# Substitutions in an antibody Fv against a bacterial LITAF domain-containing protein

The target, from a bacterial LITAF domain-containing protein: MGLEVTATCQCGVNTRIMIGGGMANFMTTCFFPCFCERCHTVVQVNLLAKPNRCPQCKTTKVIPYDDPTLSEGAGKRTVANWNIEEKLGRELKLTDGNYKCPQCGRMTLRFAHSGLCWD

The starting Fv, with VH and VL each numbered sequentially: VH: QVQLVQSGAEVKKPGASVKVSCKASGYTFTDDTIHWVRQAPGQGLEWVGWINPKKDNTFYAQKFRGRVTMTRDTSISTAYMELSRLRSDDTAVYYCARELMLFTSNSAFLDPWGRGTLVTVSS VL: QAVLTQPPSVSGAPGQRVTISCTGSSSINLEDEKVHWYQQLPGTAPKLLIYEDNMRHSGVPDRFSGSKSGTSASLAITGLQAEDEADYYCQSFDDSTEDAVFGGGTQLTVL

Modelled complex:
Amino acid sequence: MGLEVTATCQCGVNTRIMIGGGMANFMTTCFFPCFCERCHTVVQVNLLAKPNRCPQCKTTKVIPYDDPTLSEGAGKRTVANWNIEEKLGRELKLTDGNYKCPQCGRMTLRFAHSGLCWD
Amino acid sequence: QVQLVQSGAEVKKPGASVKVSCKASGYTFTDDTIHWVRQAPGQGLEWVGWINPKKDNTFYAQKFRGRVTMTRDTSISTAYMELSRLRSDDTAVYYCARELMLFTSNSAFLDPWGRGTLVTVSS
Amino acid sequence: QAVLTQPPSVSGAPGQRVTISCTGSSSINLEDEKVHWYQQLPGTAPKLLIYEDNMRHSGVPDRFSGSKSGTSASLAITGLQAEDEADYYCQSFDDSTEDAVFGGGTQLTVL
């Protein structure tokens, strides 16, 4: 069962992102938030589909938000966690810490679980 | 029914500019990227670029950068392509086409296409 | 520069099978990228025929099929009919430039 998070920043970013996959498609679908280097937005990307591509501008220059270069220190709690180790060689994890905002460039992007699950 | 209705044929002299319109109906215009593709007489399809109507951002094939400008007016669901400093080899049918983006495969394809706008550049 | 190479023309008699190839240059990774096919009848705009390598668009007869292996994609038409006489284009994306790329097109003649 998939999750939904919100990504927000004081600069005005406010985006909902699906995490993982539903019961019917989890073997081929793993959505996750990515930093788009070209259009400077938080985008939803299926990490199990090649190539990883920004849905807005089609660039392959996207960085998943579990990349350590996008976070500043550990958060206090896990916001979203998706075990995909067999297919990606890692567990996907987002915390309530500070992340790089693609719009303003500051370490002020925050993720929160919306309370919604999806299938 | 999704439709893309394009402006009528244009005849231009070398050095002039042309602006072609593409009016969308049957879907929410800001939801989907619009591509522009041209076809010279007897030739194949040549991609010109795209515009994302929601974010008003564009991406142009390198061949056309500096000569093409893509814009849109969301109040009338219309995309535009303007090509400047026209040459005789710009004579072509110019199509607009709606991008369908499949998030599950990270892939995009074009459906539907407009009927095309013939632009003739003659000295 | 990425290139999708198609034969310039193919022909077949009514009822026969024809195939149209689409081969990517080294800068297009067709193993990963999806290939889409468009049919252009004389004097008309292109129309989507096959998407995602092998999925038929709504209303396309099942005698049209797509496949992909390695760096090559193929459109197959069985039970060839006179109305199939058209130009056919493959399309994908260049991973390095991120441009959309069309094949050069294939003119199908029904004998």

Every structure and binding outcome here comes from computation rather than experiment.

## Trial 1: VH N57D and VL E98D

Is binding preserved, improved, or reduced following these substitutions?

Prediction: Greatly improved. In CDR-H2, VH N57 only grazes target C39, whereas D57 forms a salt bridge with target R38, which also gains a hydrogen bond to the VH T58 backbone. In CDR-L3, the shorter VL D98 gives up its bridge to R38 but keeps hydrogen bonds to target T59 and T60. The arginine may be better held by CDR-H2. This variant becomes the current lead.

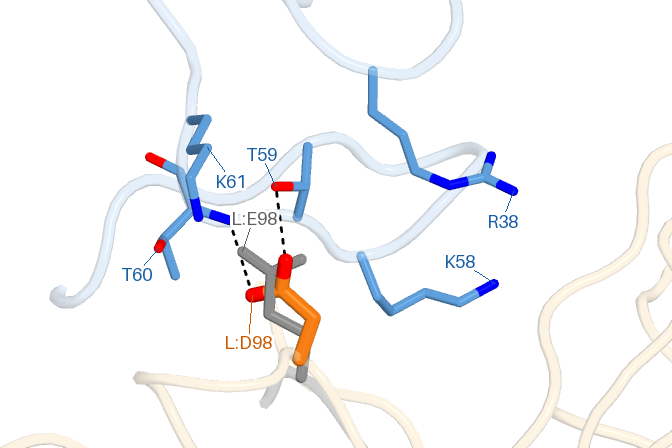
VL E98D, with the old side chain gray, the new one orange, and target residues including R38, T59 and T60 blue. Only one of the repeated predictions is pictured each time, with dashes for its possible hydrogen bonds; the text counts only contacts that most of the models share.

## Trial 2: VL D32E and VL D98E

What affinity change is expected relative to the current lead?

Prediction: A decrease. Both longer acids keep their contacts, VL E32 in CDR-L1 with target K50 and VL E98 with target T59 and T60. Target R53, however, loses its packing against VL F93 and its salt bridge with VL D95, so the cost may be indirect.

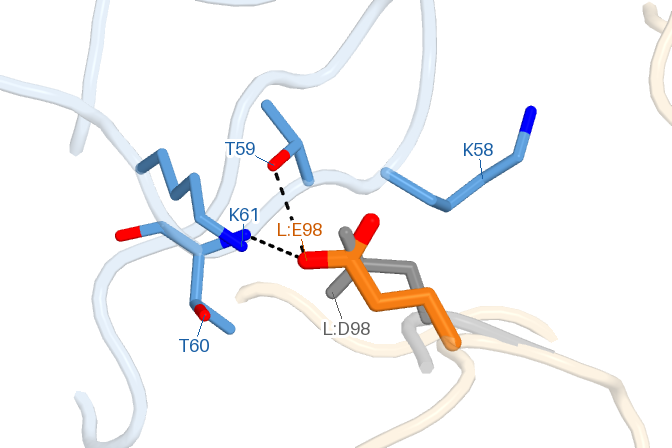
VL D98E beside target T59 and T60.

## Trial 3: VL F93T and VL D95N

Does this pair hurt or help binding?

Prediction: It hurts badly. In CDR-L3, VL F93 lies against target R53 and K58, while the small T93 scarcely reaches R53. Neutral VL N95 also loses the salt bridge to R53. Removing packing and charge together probably leaves this arginine poorly supported.

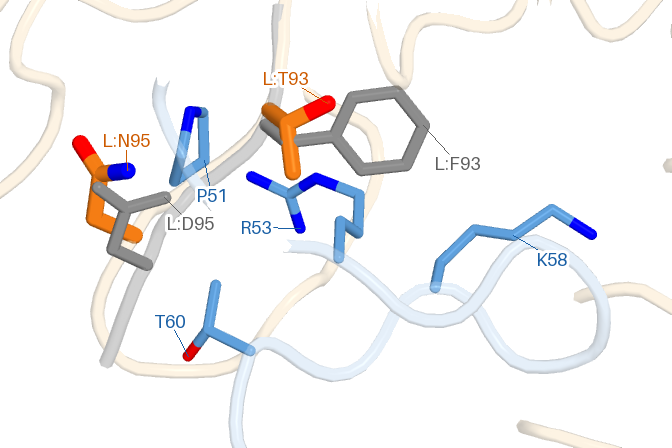
VL F93T and D95N near target R53 and K58.

## Trial 4: VH K55L and VL D98H

Do these substitutions make the binder stickier?

Prediction: No, less sticky. VH L55 in CDR-H2 meets target T41 and Q56 more fully than lysine does. VL H98 rests against target K58, T59 and T60 without the aspartate's hydrogen bonds, and VL F93 and D95 lose their hold on target R53. The added packing apparently cannot offset these losses.

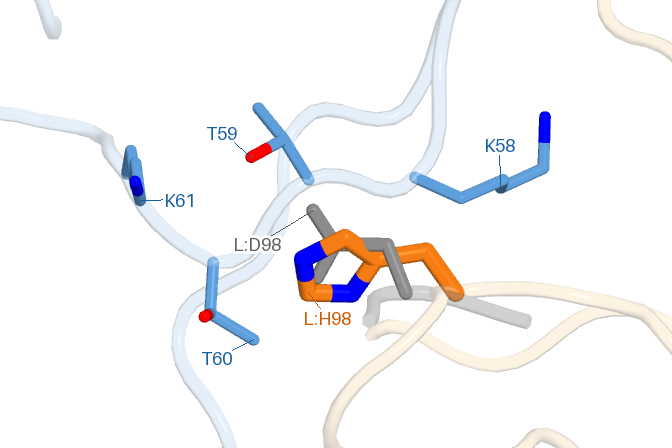
VL D98H beside target K58, T59 and T60.

## Trial 5: VH T33Q and VH M101Q

Is this pair likely to improve, impair, or maintain binding?

Prediction: It likely impairs it severely. VH Q33 in CDR-H1 gains a hydrogen bond to the target Q56 backbone, but VH Q101 in CDR-H3 largely loses methionine's contact with target P55. A polar amide may suit the proline ring poorly. Target R38 also switches its salt bridge from VH D57 to VL D98.

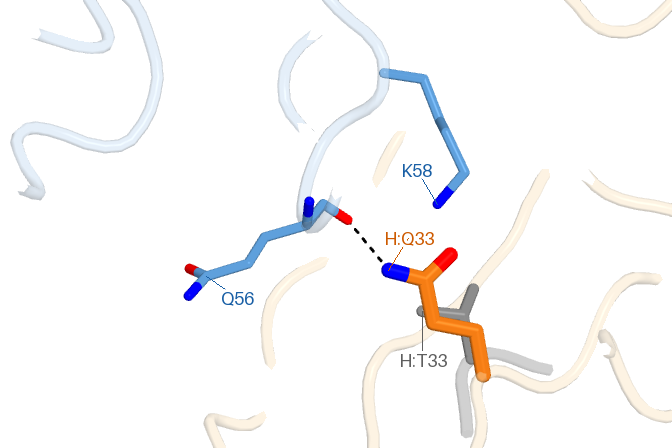
VH T33Q near target Q56 and K58.

## Trial 6: VH E99D and VH M101F

Is binding preserved, improved, or reduced by these CDR-H3 substitutions?

Prediction: Preserved. VH F101 extends methionine's contact with target P55 to R53, C54 and K58. VH D99 keeps the salt bridge to K58 but loses glutamate's packing there. Gain and loss may cancel, and the current lead stays.

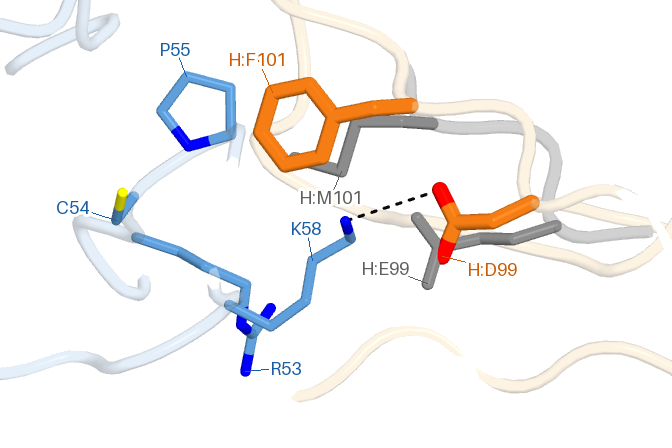
VH E99D and M101F with target R53, C54, P55 and K58.

## Trial 7: VH N52K and VH F103P

What is the expected affinity change for this variant?

Prediction: A large decrease. VH K52 in CDR-H2 turns a faint contact with target Q56 into a hydrogen bond. In CDR-H3, VH P103 meets target F31 but gives up phenylalanine's contact with target P55, while VH D57 and T58 release target R38. Proline may distort the loop, though neither substitution is tested alone.

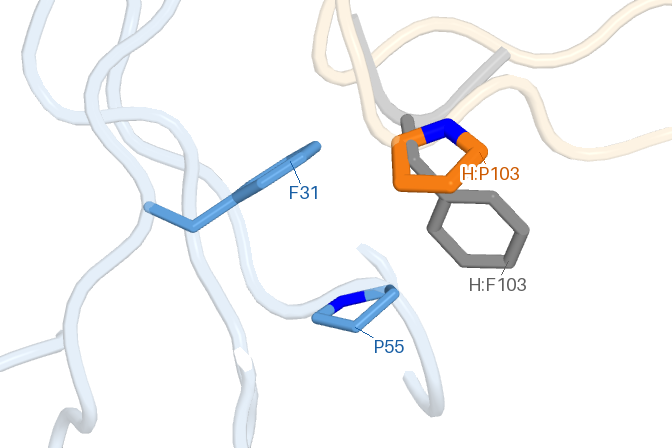
VH F103P near target F31 and P55.

## Trial 8: VH K55I and VH L102N

Do these substitutions hurt or help binding?

Prediction: They hurt badly. In the current lead, VH K55 only brushes target T41 and Q56, and VH L102 in CDR-H3 has no consistent partner on the target. The variant cannot be placed reliably, so contacts do not explain the drop.

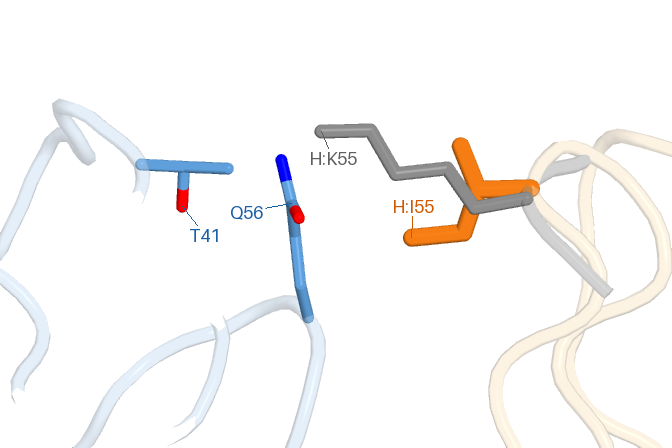
VH K55I laid onto the current lead's pose, near target T41 and Q56.

## Trial 9: VL E33N and VL D95N

Does this pair make the binder stickier?

Prediction: No, about equally sticky. VL E33 in CDR-L1 and VL D95 both trade salt bridges with target R53 for hydrogen bonds. N33 loses packing against target P51, while N95 gains some against target T60. R53 seems content with neutral polar partners, which points toward VL F93T as the costlier substitution in trial 3. The current lead stays.

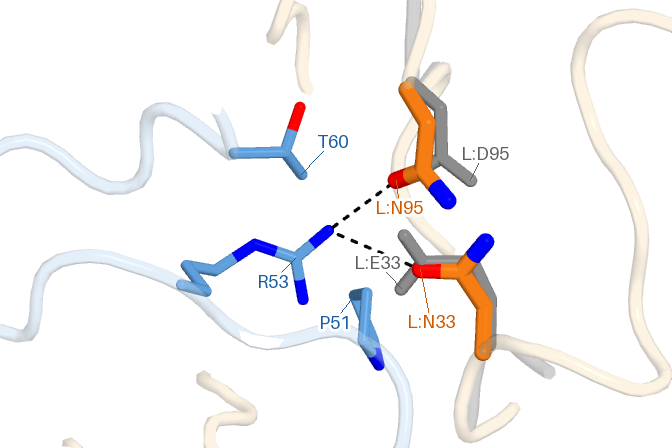
VL E33N and D95N with target P51, R53 and T60.

## Trial 10: VH F59L and VL E33R

Are these substitutions likely to improve, impair, or maintain binding?

Prediction: They likely impair it severely. In the current lead, VH F59 in CDR-H2 skims target R38, and VL E33 pairs with target R53. No dependable bound arrangement emerges for the variant. Repulsion between VL R33 and target R53 is a plausible but unproven cause.

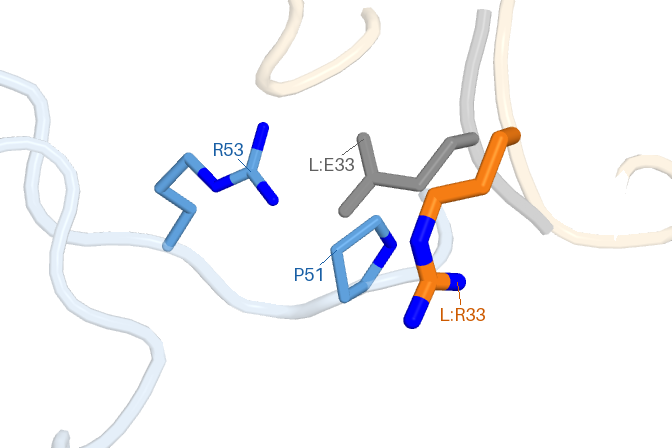
VL E33R near target P51 and R53.

## Trial 11: VH T33D and VH F103P

Is binding preserved, improved, or reduced in this variant?

Prediction: Reduced. VH D33 forms a salt bridge with target K58, which threonine hardly reaches. Yet VH P103 again loses target P55, and VH D57 and T58 again release target R38. The repeated pattern casts suspicion on proline.

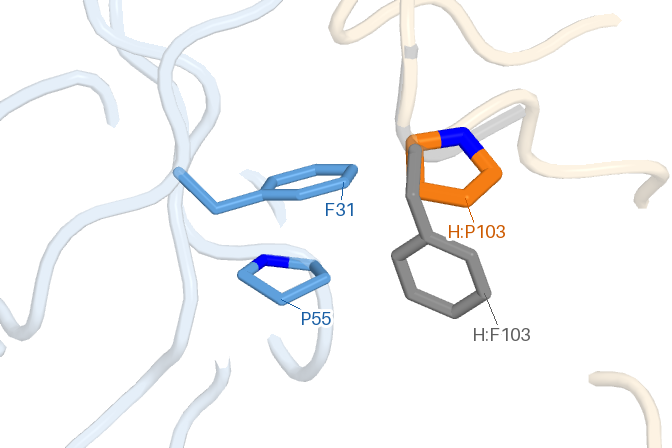
VH F103P beside target F31 and P55.

## Trial 12: VH T104A and VL D32I

What affinity change is expected from this pair?

Prediction: A large decrease. VH A104 in CDR-H3 keeps the backbone hydrogen bond to target N46 and adds contact with target T29 and F31. VL I32 meets target P51 instead of K50. The cost may lie in removing an acid beside that lysine, or further away, where VH F103 leaves target P55 and VH D57 and T58 leave target R38.

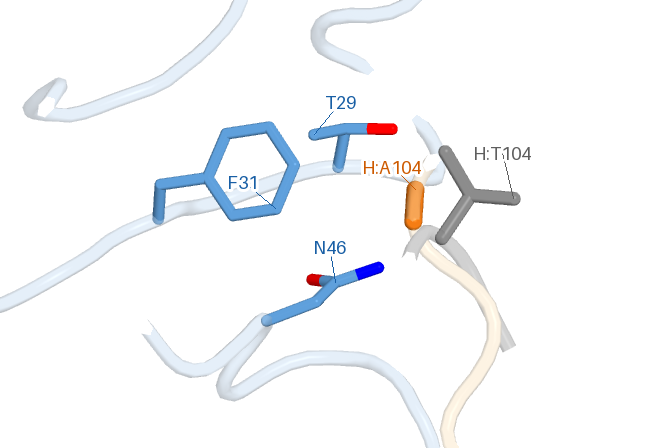
VH T104A with target T29, F31 and N46.

## Trial 13: VH M101F and VL D95N

Does this combination hurt or help binding?

Prediction: It helps. VH F101 spreads across target R53, P55 and K58, where methionine covers only P55. VL N95 replaces the salt bridge to R53 with a hydrogen bond. The broad ring plausibly suits the proline and the nonpolar stems of the basic side chains. Unlike in trial 6, VH E99 is retained, but VL N95 may also contribute. Both substitutions enter the current lead.

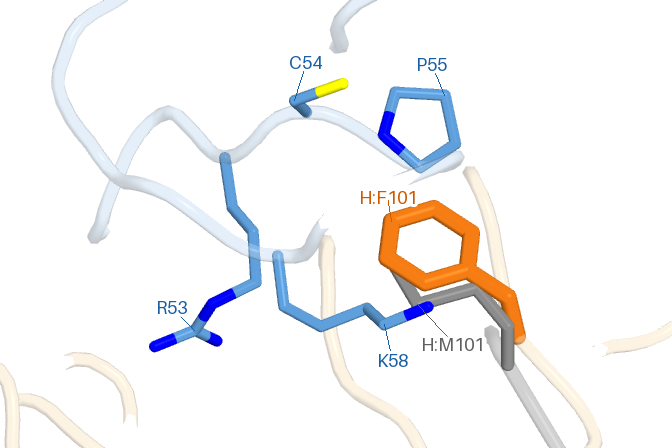
VH M101F with target R53, P55 and K58.

## Trial 14: VH S105T and VL E33N

Do these substitutions make the current lead stickier?

Prediction: No, about equally sticky. VH T105 in CDR-H3, like serine, stays at the fringe of target A49 and K50. VL N33 again swaps a salt bridge to target R53 for a hydrogen bond, apparently an adequate replacement. Neither is kept.

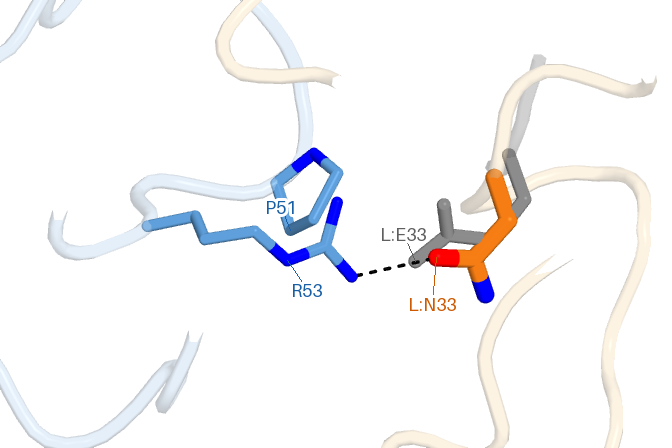
VL E33N beside target P51 and R53.

## Trial 15: VH D32Y and VH T104I

Is this pair likely to improve, impair, or maintain binding?

Prediction: It likely maintains it. VH position 32 in CDR-H1 makes no lasting target contact with either side chain. VH I104 keeps the hydrogen bond to target N46, presumably because it comes from the backbone. Neither is kept.

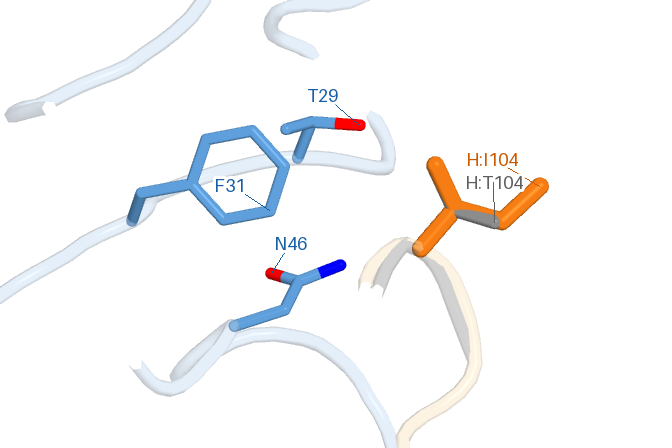
VH T104I with target T29, F31 and N46.

## The resulting design

The best design is that of trial 13, carrying VH N57D, VH M101F, VL D95N and VL E98D. It is predicted to bind far better than the start, with a confidently modelled interface.

Its sequence: VH: QVQLVQSGAEVKKPGASVKVSCKASGYTFTDDTIHWVRQAPGQGLEWVGWINPKKDDTFYAQKFRGRVTMTRDTSISTAYMELSRLRSDDTAVYYCARELFLFTSNSAFLDPWGRGTLVTVSS VL: QAVLTQPPSVSGAPGQRVTISCTGSSSINLEDEKVHWYQQLPGTAPKLLIYEDNMRHSGVPDRFSGSKSGTSASLAITGLQAEDEADYYCQSFDNSTDDAVFGGGTQLTVL

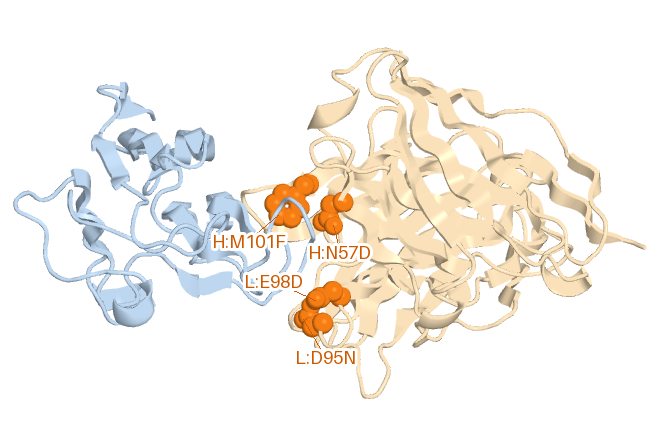
The final complex, with the target pale blue, the binder pale orange, and side chains that differ from the start as orange spheres.

## What this target wants

The predictions favor acids at VH 57 and VH 99, facing target R38 and K58, and aromatic rings at VH 101, VH 103 and VL 93 around target R53, P55 and K58. R53 accepts either an acid or asparagine at VL 33 and VL 95, while aspartate at VL 98 hydrogen-bonds to target T59. VH W50 against target C57 and the hydrogen bonds from VH N106 to the target backbone also support the interface, though neither position is varied. VH 104 holds target N46 through its backbone and accepts threonine or isoleucine.

The predictions disfavor variants with proline at VH 103, glutamine at VH 101, threonine at VL 93, arginine at VL 33 or histidine at VL 98, along with those that separate VH D57 from target R38. Because all substitutions come in pairs, these single-position preferences remain inferences.